# Editing a nanobody against an addiction module antidote protein

The target is an addiction module antidote protein from a Desulfurellaceae bacterium, and the binder is a 122-residue nanobody. All structures and outcomes here are model predictions, and none has been checked by experiment.

Target sequence: MTYCELEVSDGIMKKVKHNEWLREQLKDPGFSAEYLTAAAEDEEPAVFLQALRKVAEAQGMATVAKRAGIPRESLYRVLSAKGNPRWSTLAPVVRATGLKIEVVRVT

Starting nanobody: QVQLVESGGGLVQAGGSLRLSCAASGRTSSILYMGWFRQAPGKERDIVAAITAGGGVTYYADSVKGRFTISRDNAKNTVYLQMNSLKPEDTAVYYCNANHPPPGSGELVDSWGQGTQVTVSS

Predicted structure:
């Protein structure tokens, strides 16, 4: 990489290298499960959808869509910040990433 | 936004220890994970350690396993990096990182501190 750590190019280069590291971590089921759990605690529903999108991107959107039984274009729409998927759509997507949803008591 | 302030860097002899702290402020309730990266002169910024918001999963680069420990204090929104058995090759600027949504957005972004210098002399 020839970029120096200047403000704009620094930010762009940091984002690219960090995204590569994050993508590798999101292939690990333990990390991805805690990542999604943290995202699910946010009041904004789009946070969970965007976190799930990151998990799906790490595994390959086409692969996840195939496992979930939906077209790839539908997966992109479902996991967009403006998405509002039905449970019947969302649950198979979570399972397609190798994860399941668990409900626990609030303490 | 989330603001990150690192502290704890300095000069230390090889074999010594330092503890870095990273205090997060702002909208910290939605942080998904925090971590430490480092950048030595002429090198790319590399991951050192990370911890999930729940604290149940940690990551360590191979070069620091067994010597460094990441931990967090949720009550203070602070992450620590305990660095033991320091080597000259650990010399770098250490940056704190947090992954979070900005306010009013579902887009996940990363925030970075300004960095703290760690210098390990032989």

Residues are numbered sequentially along each chain, without an antibody numbering scheme.

The nanobody sits against a mostly helical surface. Its CDR1 places Tyr33 among target His18, Trp21, Leu22, Phe31 and Tyr35, with Leu32 alongside. CDR2 covers target Trp21, Gln25 and the stretch from Gly30 to Glu34, while CDR3 reaches target His18, Tyr35, Val47 and Gln50. The framework also contributes, including a salt bridge from its Glu44 to target Lys17.

Each design is made from, and compared with, the best one so far, called the parent.

## Design 1: Tyr33Met and Pro101Trp

In CDR1, Tyr33 hydrogen-bonds to target His18 and nestles against Trp21, Leu22, Phe31 and Tyr35. In CDR3, Pro101 touches target Val47. Modeling suggests that, with both edits, the binder loses affinity, so the parent stays.

Trp101 reaches more of the target, including Ala46 and Gln50, but Met33 keeps only target Trp21. Losing the ring and its hydroxyl may outweigh the added surface, though either edit could be responsible.

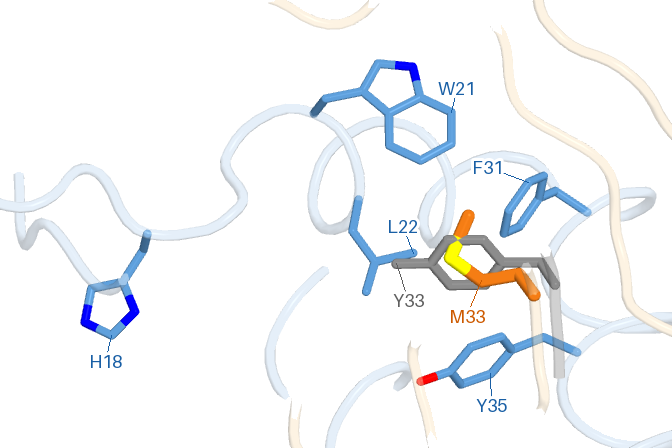
Tyr33Met beside target His18, Trp21, Leu22, Phe31 and Tyr35, with the old side chain gray, the new one orange and target residues blue. Only one of the repeated predictions is pictured each time, with dashes for its possible hydrogen bonds; the text follows the consensus of the predictions, so the two can differ.

## Design 2: Leu32Pro and Leu108Val

Leu32 in CDR1 lies against target Tyr35 and Ala39, and Leu108 in CDR3 against target Tyr35, Gln50 and Ala51. The predicted grip of this variant loosens greatly, and both edits are dropped.

Pro32 retains only target Tyr35, while Val108 trades the leucine's partners for target Lys54. Shortening both side chains probably strips away nonpolar cover around that tyrosine.

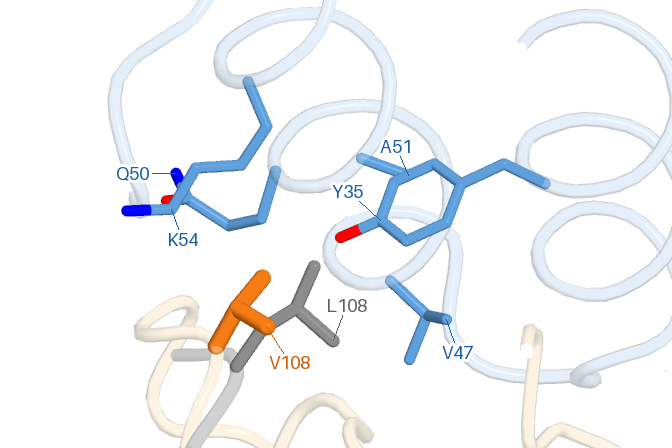
Leu108Val with target Tyr35, Val47, Gln50, Ala51 and Lys54.

## Design 3: Asp110Tyr

Asp110 in CDR3 rests against target His18 and hydrogen-bonds to it. The computed effect of the edit is about neutral for binding, so the parent is kept.

Tyr110 bonds to target Asn19 instead. The CDR3 backbone gains hydrogen bonds to target Gln50, while binder Leu108 leaves target Tyr35. Gains and losses appear to cancel.

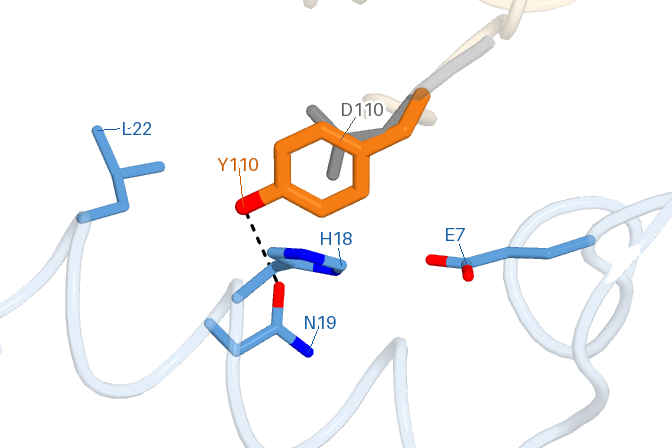
Asp110Tyr with target Glu7, His18, Asn19 and Leu22.

## Design 4: Gly56Arg and Asn99Gly

Gly56 in CDR2 bonds to target Glu34 through its backbone, and Asn99 in CDR3 hydrogen-bonds to target Tyr35. After these edits, the binder is expected to roughly match the parent in affinity, and neither is adopted.

Arg56 forms a salt bridge with target Glu34, whereas Gly99 has no lasting contact. The charge pair may offset the lost bond, or both may matter little.

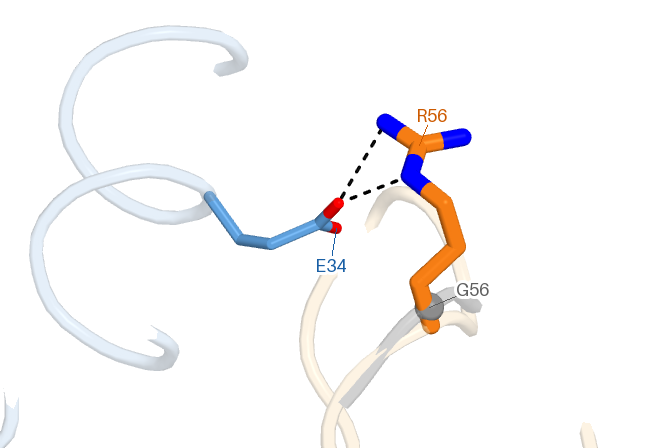
Gly56Arg with target Glu34.

## Design 5: Pro101Asp

This edit replaces the CDR3 proline that touches target Val47. The variant is predicted to bind more loosely and is set aside.

Asp101 still touches that valine, but hydrogen bonds from binder Ser30 to target Asp42 and binder Asn99 to target Tyr35 disappear. A carboxylate probably fits poorly beside a nonpolar side chain and near the target's acidic Asp42 and Glu44.

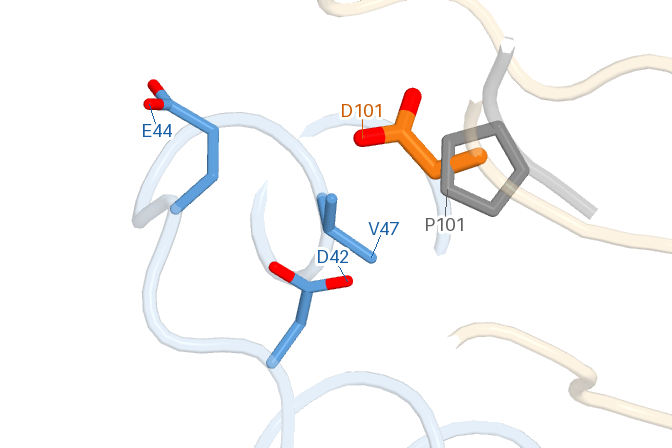
Pro101Asp with target Asp42, Glu44 and Val47.

## Design 6: Gly55Leu

Gly55 in CDR2 only grazes target Glu34. In the model, the edit is a setback, and the glycine stays.

Leu55 leans against target Glu34 and the loop gains backbone bonds to it, but binder Val57 loses target Phe31. Glycine allows backbone angles that leucine disfavors, so the loop may have rearranged at the expense of useful nonpolar contact.

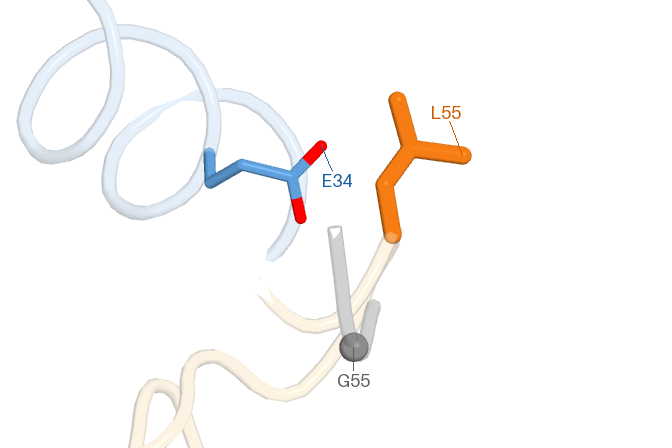
Gly55Leu with target Glu34.

## Design 7: Asn99His

Asn99 in CDR3 meets the target through its hydrogen bond to Tyr35. Modeling suggests that the binder gains affinity with histidine here, and this design becomes the parent.

His99 keeps the bond and also lies against the tyrosine, although binder Leu108 loses touch with it. The likely advantage is that an imidazole ring offers both a polar partner and a flat surface for an aromatic neighbor.

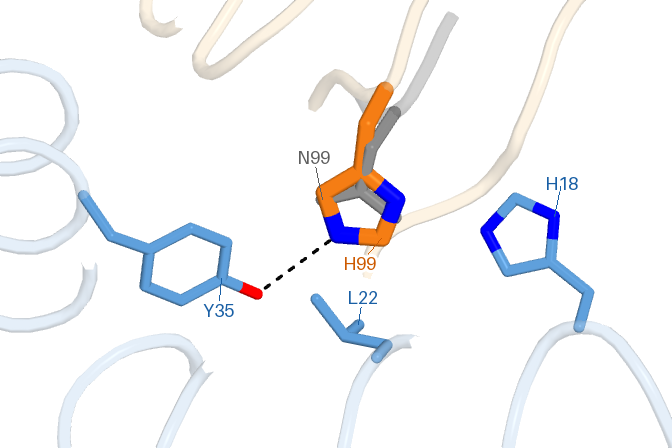
Asn99His with target His18, Leu22 and Tyr35.

## Design 8: Leu32Tyr and Tyr33Gln

In the new parent, Leu32 touches target Tyr35, Ala38 and Ala39, while Tyr33 fills the aromatic patch and bonds to target His18. The modeled grip of this variant loosens sharply, and it is discarded.

Tyr32 takes over most of the old tyrosine's partners, leaving Gln33 with only target Trp21. The pose shifts, breaking the salt bridge to target Lys17 and the hydrogen bond to target Asp42. Moving the ring one position along seems to pull the wider interface out of register.

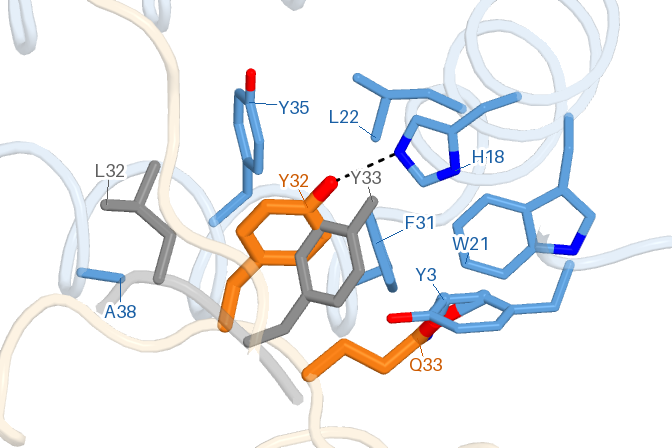
Leu32Tyr and Tyr33Gln with target His18, Trp21, Leu22, Phe31, Tyr35 and Ala38.

## Design 9: Tyr33Ser and Asp110Asn

Tyr33 spans the target's patch from His18 to Tyr35, and Asp110 also touches target His18. The predicted effect is unfavorable for binding, so the parent stands.

Asn110 keeps that contact and adds a hydrogen bond, but Ser33 merely brushes target Phe31. Serine's hydroxyl comes without tyrosine's reach or ring, making the vacated space the likelier cause, though the edits are not separated.

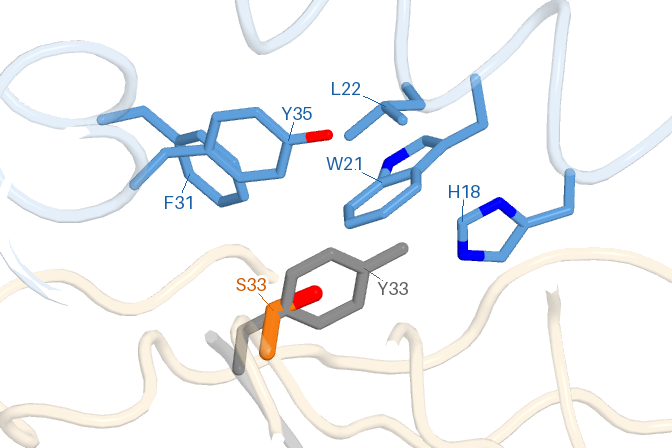
Tyr33Ser with target His18, Trp21, Leu22, Phe31 and Tyr35.

## Design 10: Arg27Val and Pro101Ala

Arg27 in CDR1 forms a salt bridge with target Asp42, and Pro101 touches target Val47. After these edits, the binder is expected to gain affinity over the parent, and both are carried forward.

Val27 makes no persistent target contact, Ala101 keeps target Val47, and binder Ser30 now rests against target Asp42. Smaller side chains may let the loops settle better, but the contacts do not clearly explain the gain or assign it to either edit.

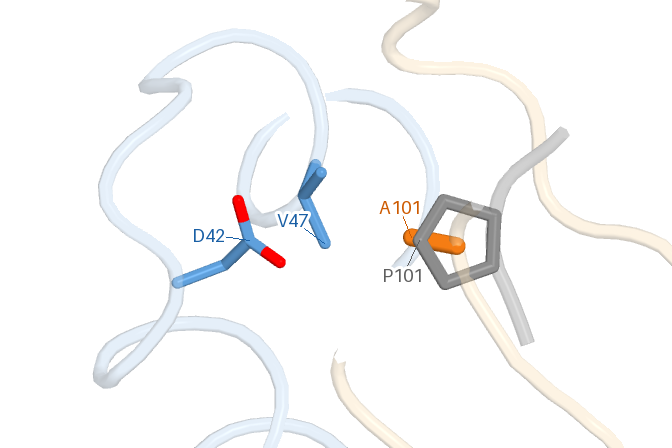
Pro101Ala with target Asp42 and Val47.

## Design 11: Val57Thr and Asp110Asn

Val57 in CDR2 covers target Gly30, Phe31 and Glu34, while Asp110 touches and bonds to target His18. This variant is predicted to bind less tightly and is not kept.

Thr57 loses target Glu34, and Asn110 preserves the aspartate's contacts. A hydroxyl beside target Phe31 could be costly, as could removing the negative charge beside target His18.

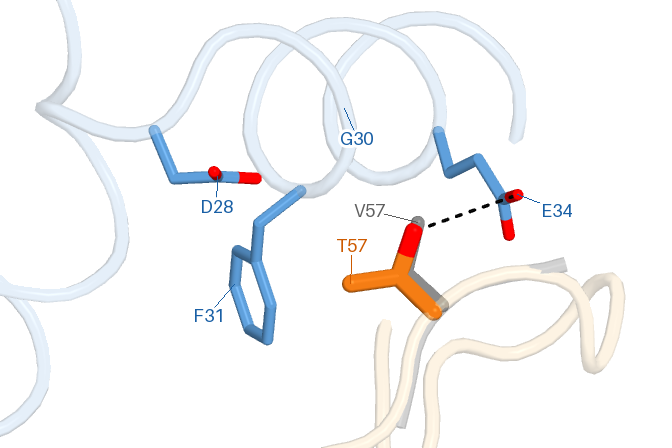
Val57Thr with target Asp28, Gly30, Phe31 and Glu34.

## Design 12: Tyr33Gln

Here Tyr33, with its bond to target His18 and its largely aromatic surroundings, is changed alone. The computed result is a setback, and tyrosine remains.

Gln33 preserves the bond and touches target Trp21, but loses target Leu22, Phe31 and Tyr35. Extra contacts from binder His99 do not compensate. Since the hydrogen bond survives, the ring's broad surface is probably what matters.

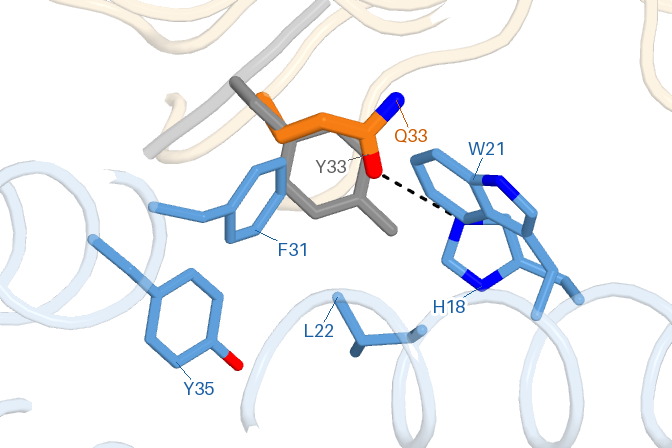
Tyr33Gln with target His18, Trp21, Leu22, Phe31 and Tyr35.

## Design 13: Tyr59Gly

Tyr59 in CDR2 lies against target Trp21 and Gln25. Modeling suggests that the binder loses affinity with this edit, so the parent is unchanged.

Gly59 has no stable contact with the target. Although framework Phe37 now reaches target Trp21, it apparently cannot replace the cover that the tyrosine provides.

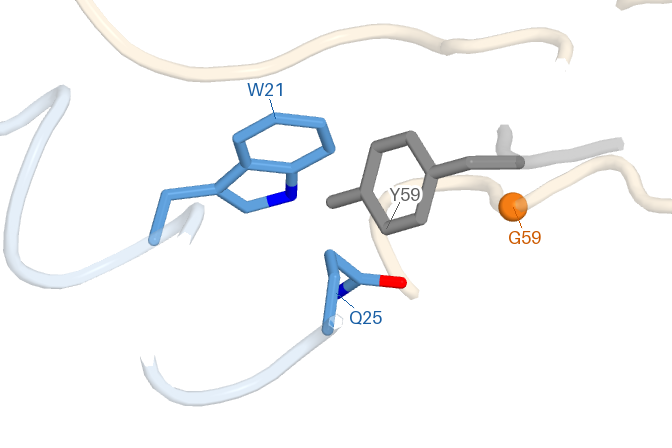
Tyr59Gly with target Trp21 and Gln25.

## Design 14: His99Arg and Ala101Trp

In CDR3, His99 touches and bonds to target Tyr35, and Ala101 meets target Val47. The variant's predicted grip loosens, and neither edit is retained.

Arg99 keeps the tyrosine and adds target Leu22, but brings its positive charge near target Lys54, which binder Leu108 stops touching. Trp101 spreads over target Ala46, Val47 and Gln50. Charge repulsion, crowding or both may outweigh the extra contact.

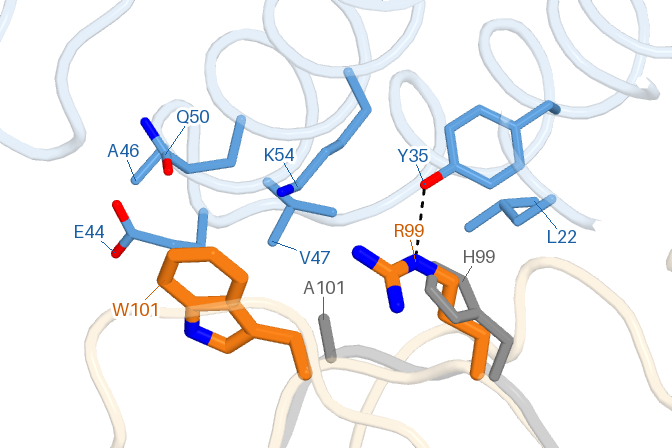
His99Arg and Ala101Trp with target Leu22, Tyr35, Ala46, Val47, Gln50 and Lys54.

## Design 15: Ser30Arg and Leu32Gly

In CDR1, Ser30 hydrogen-bonds to target Asp42, and Leu32 rests against target Tyr35 and Ala39. The modeled effect is strongly unfavorable for binding, and the parent is kept.

Arg30 touches target Asp42 without a hydrogen bond or salt bridge, and Gly32 only skims target Ala38. The loop likely suffers from losing polar and nonpolar anchors together.

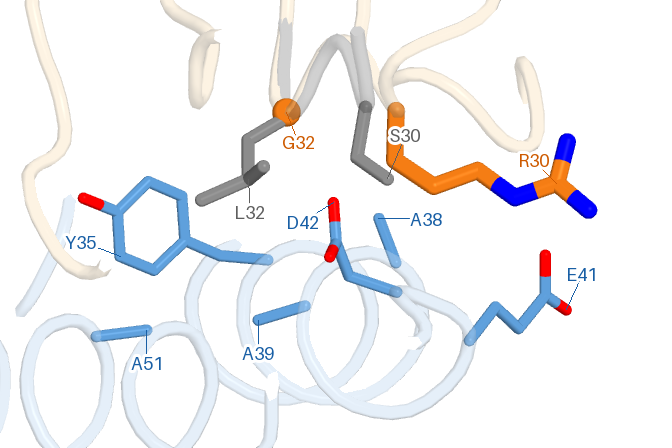
Ser30Arg and Leu32Gly with target Tyr35, Ala38, Ala39 and Asp42.

## Design 16: Leu32Pro

This time Leu32, against target Tyr35 and Ala39, is replaced alone. The binder is expected to lose affinity relative to the parent, so leucine stays.

Pro32 keeps target Tyr35 but exchanges Ala39 for Ala38, and binder Ser30 sits less snugly against target Asp42. Proline's shorter reach and constrained backbone probably suit this site less well.

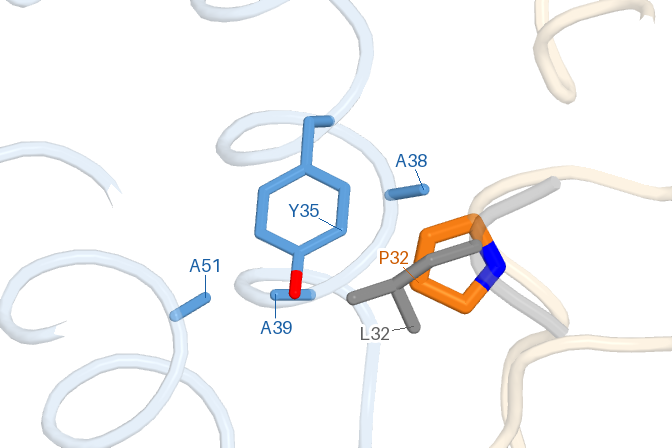
Leu32Pro with target Tyr35, Ala38, Ala39 and Ala51.

## The best design

Design 10, carrying Arg27Val, Asn99His and Pro101Ala, is best overall. It is predicted to bind far better than the starting nanobody, with a confidently modeled interface.

Final sequence: QVQLVESGGGLVQAGGSLRLSCAASGVTSSILYMGWFRQAPGKERDIVAAITAGGGVTYYADSVKGRFTISRDNAKNTVYLQMNSLKPEDTAVYYCNAHHAPPGSGELVDSWGQGTQVTVSS

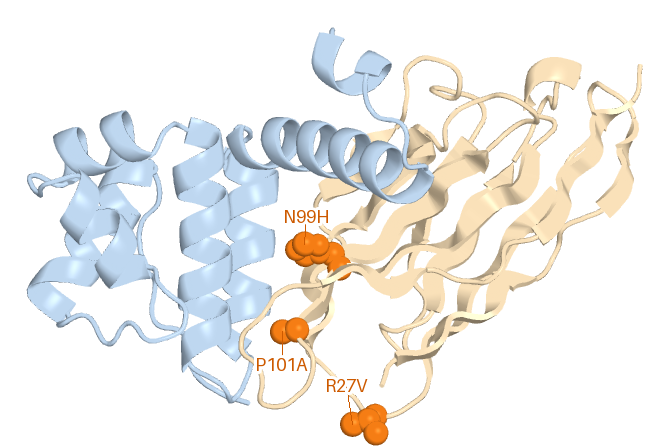
The final complex, with the target pale blue, the binder pale orange and side chains that differ from the start as orange spheres.

## What this target wants

The predictions favor close coverage of target Trp21, Phe31 and Tyr35. On the binder, that means tyrosine at 33 and 59, leucine at 32, and histidine at 99 to combine ring contact with a hydrogen bond. A small nonpolar residue at 101 and glycine at 55 also suit the models.

Binder Ser30, Val57 and Leu108 look worth keeping, although each was changed only alongside another edit. Position 110 tolerates tyrosine, and the salt bridge from Arg27 appears dispensable.

The predictions argue against shrinking the binder's central side chains, moving its tyrosine from 33 to 32, or placing an acid at 101. More tentatively, they disfavor tryptophan at 101 and positive charge near target Lys54. Added contacts are not enough in these models if the existing fit around the target's aromatic residues suffers.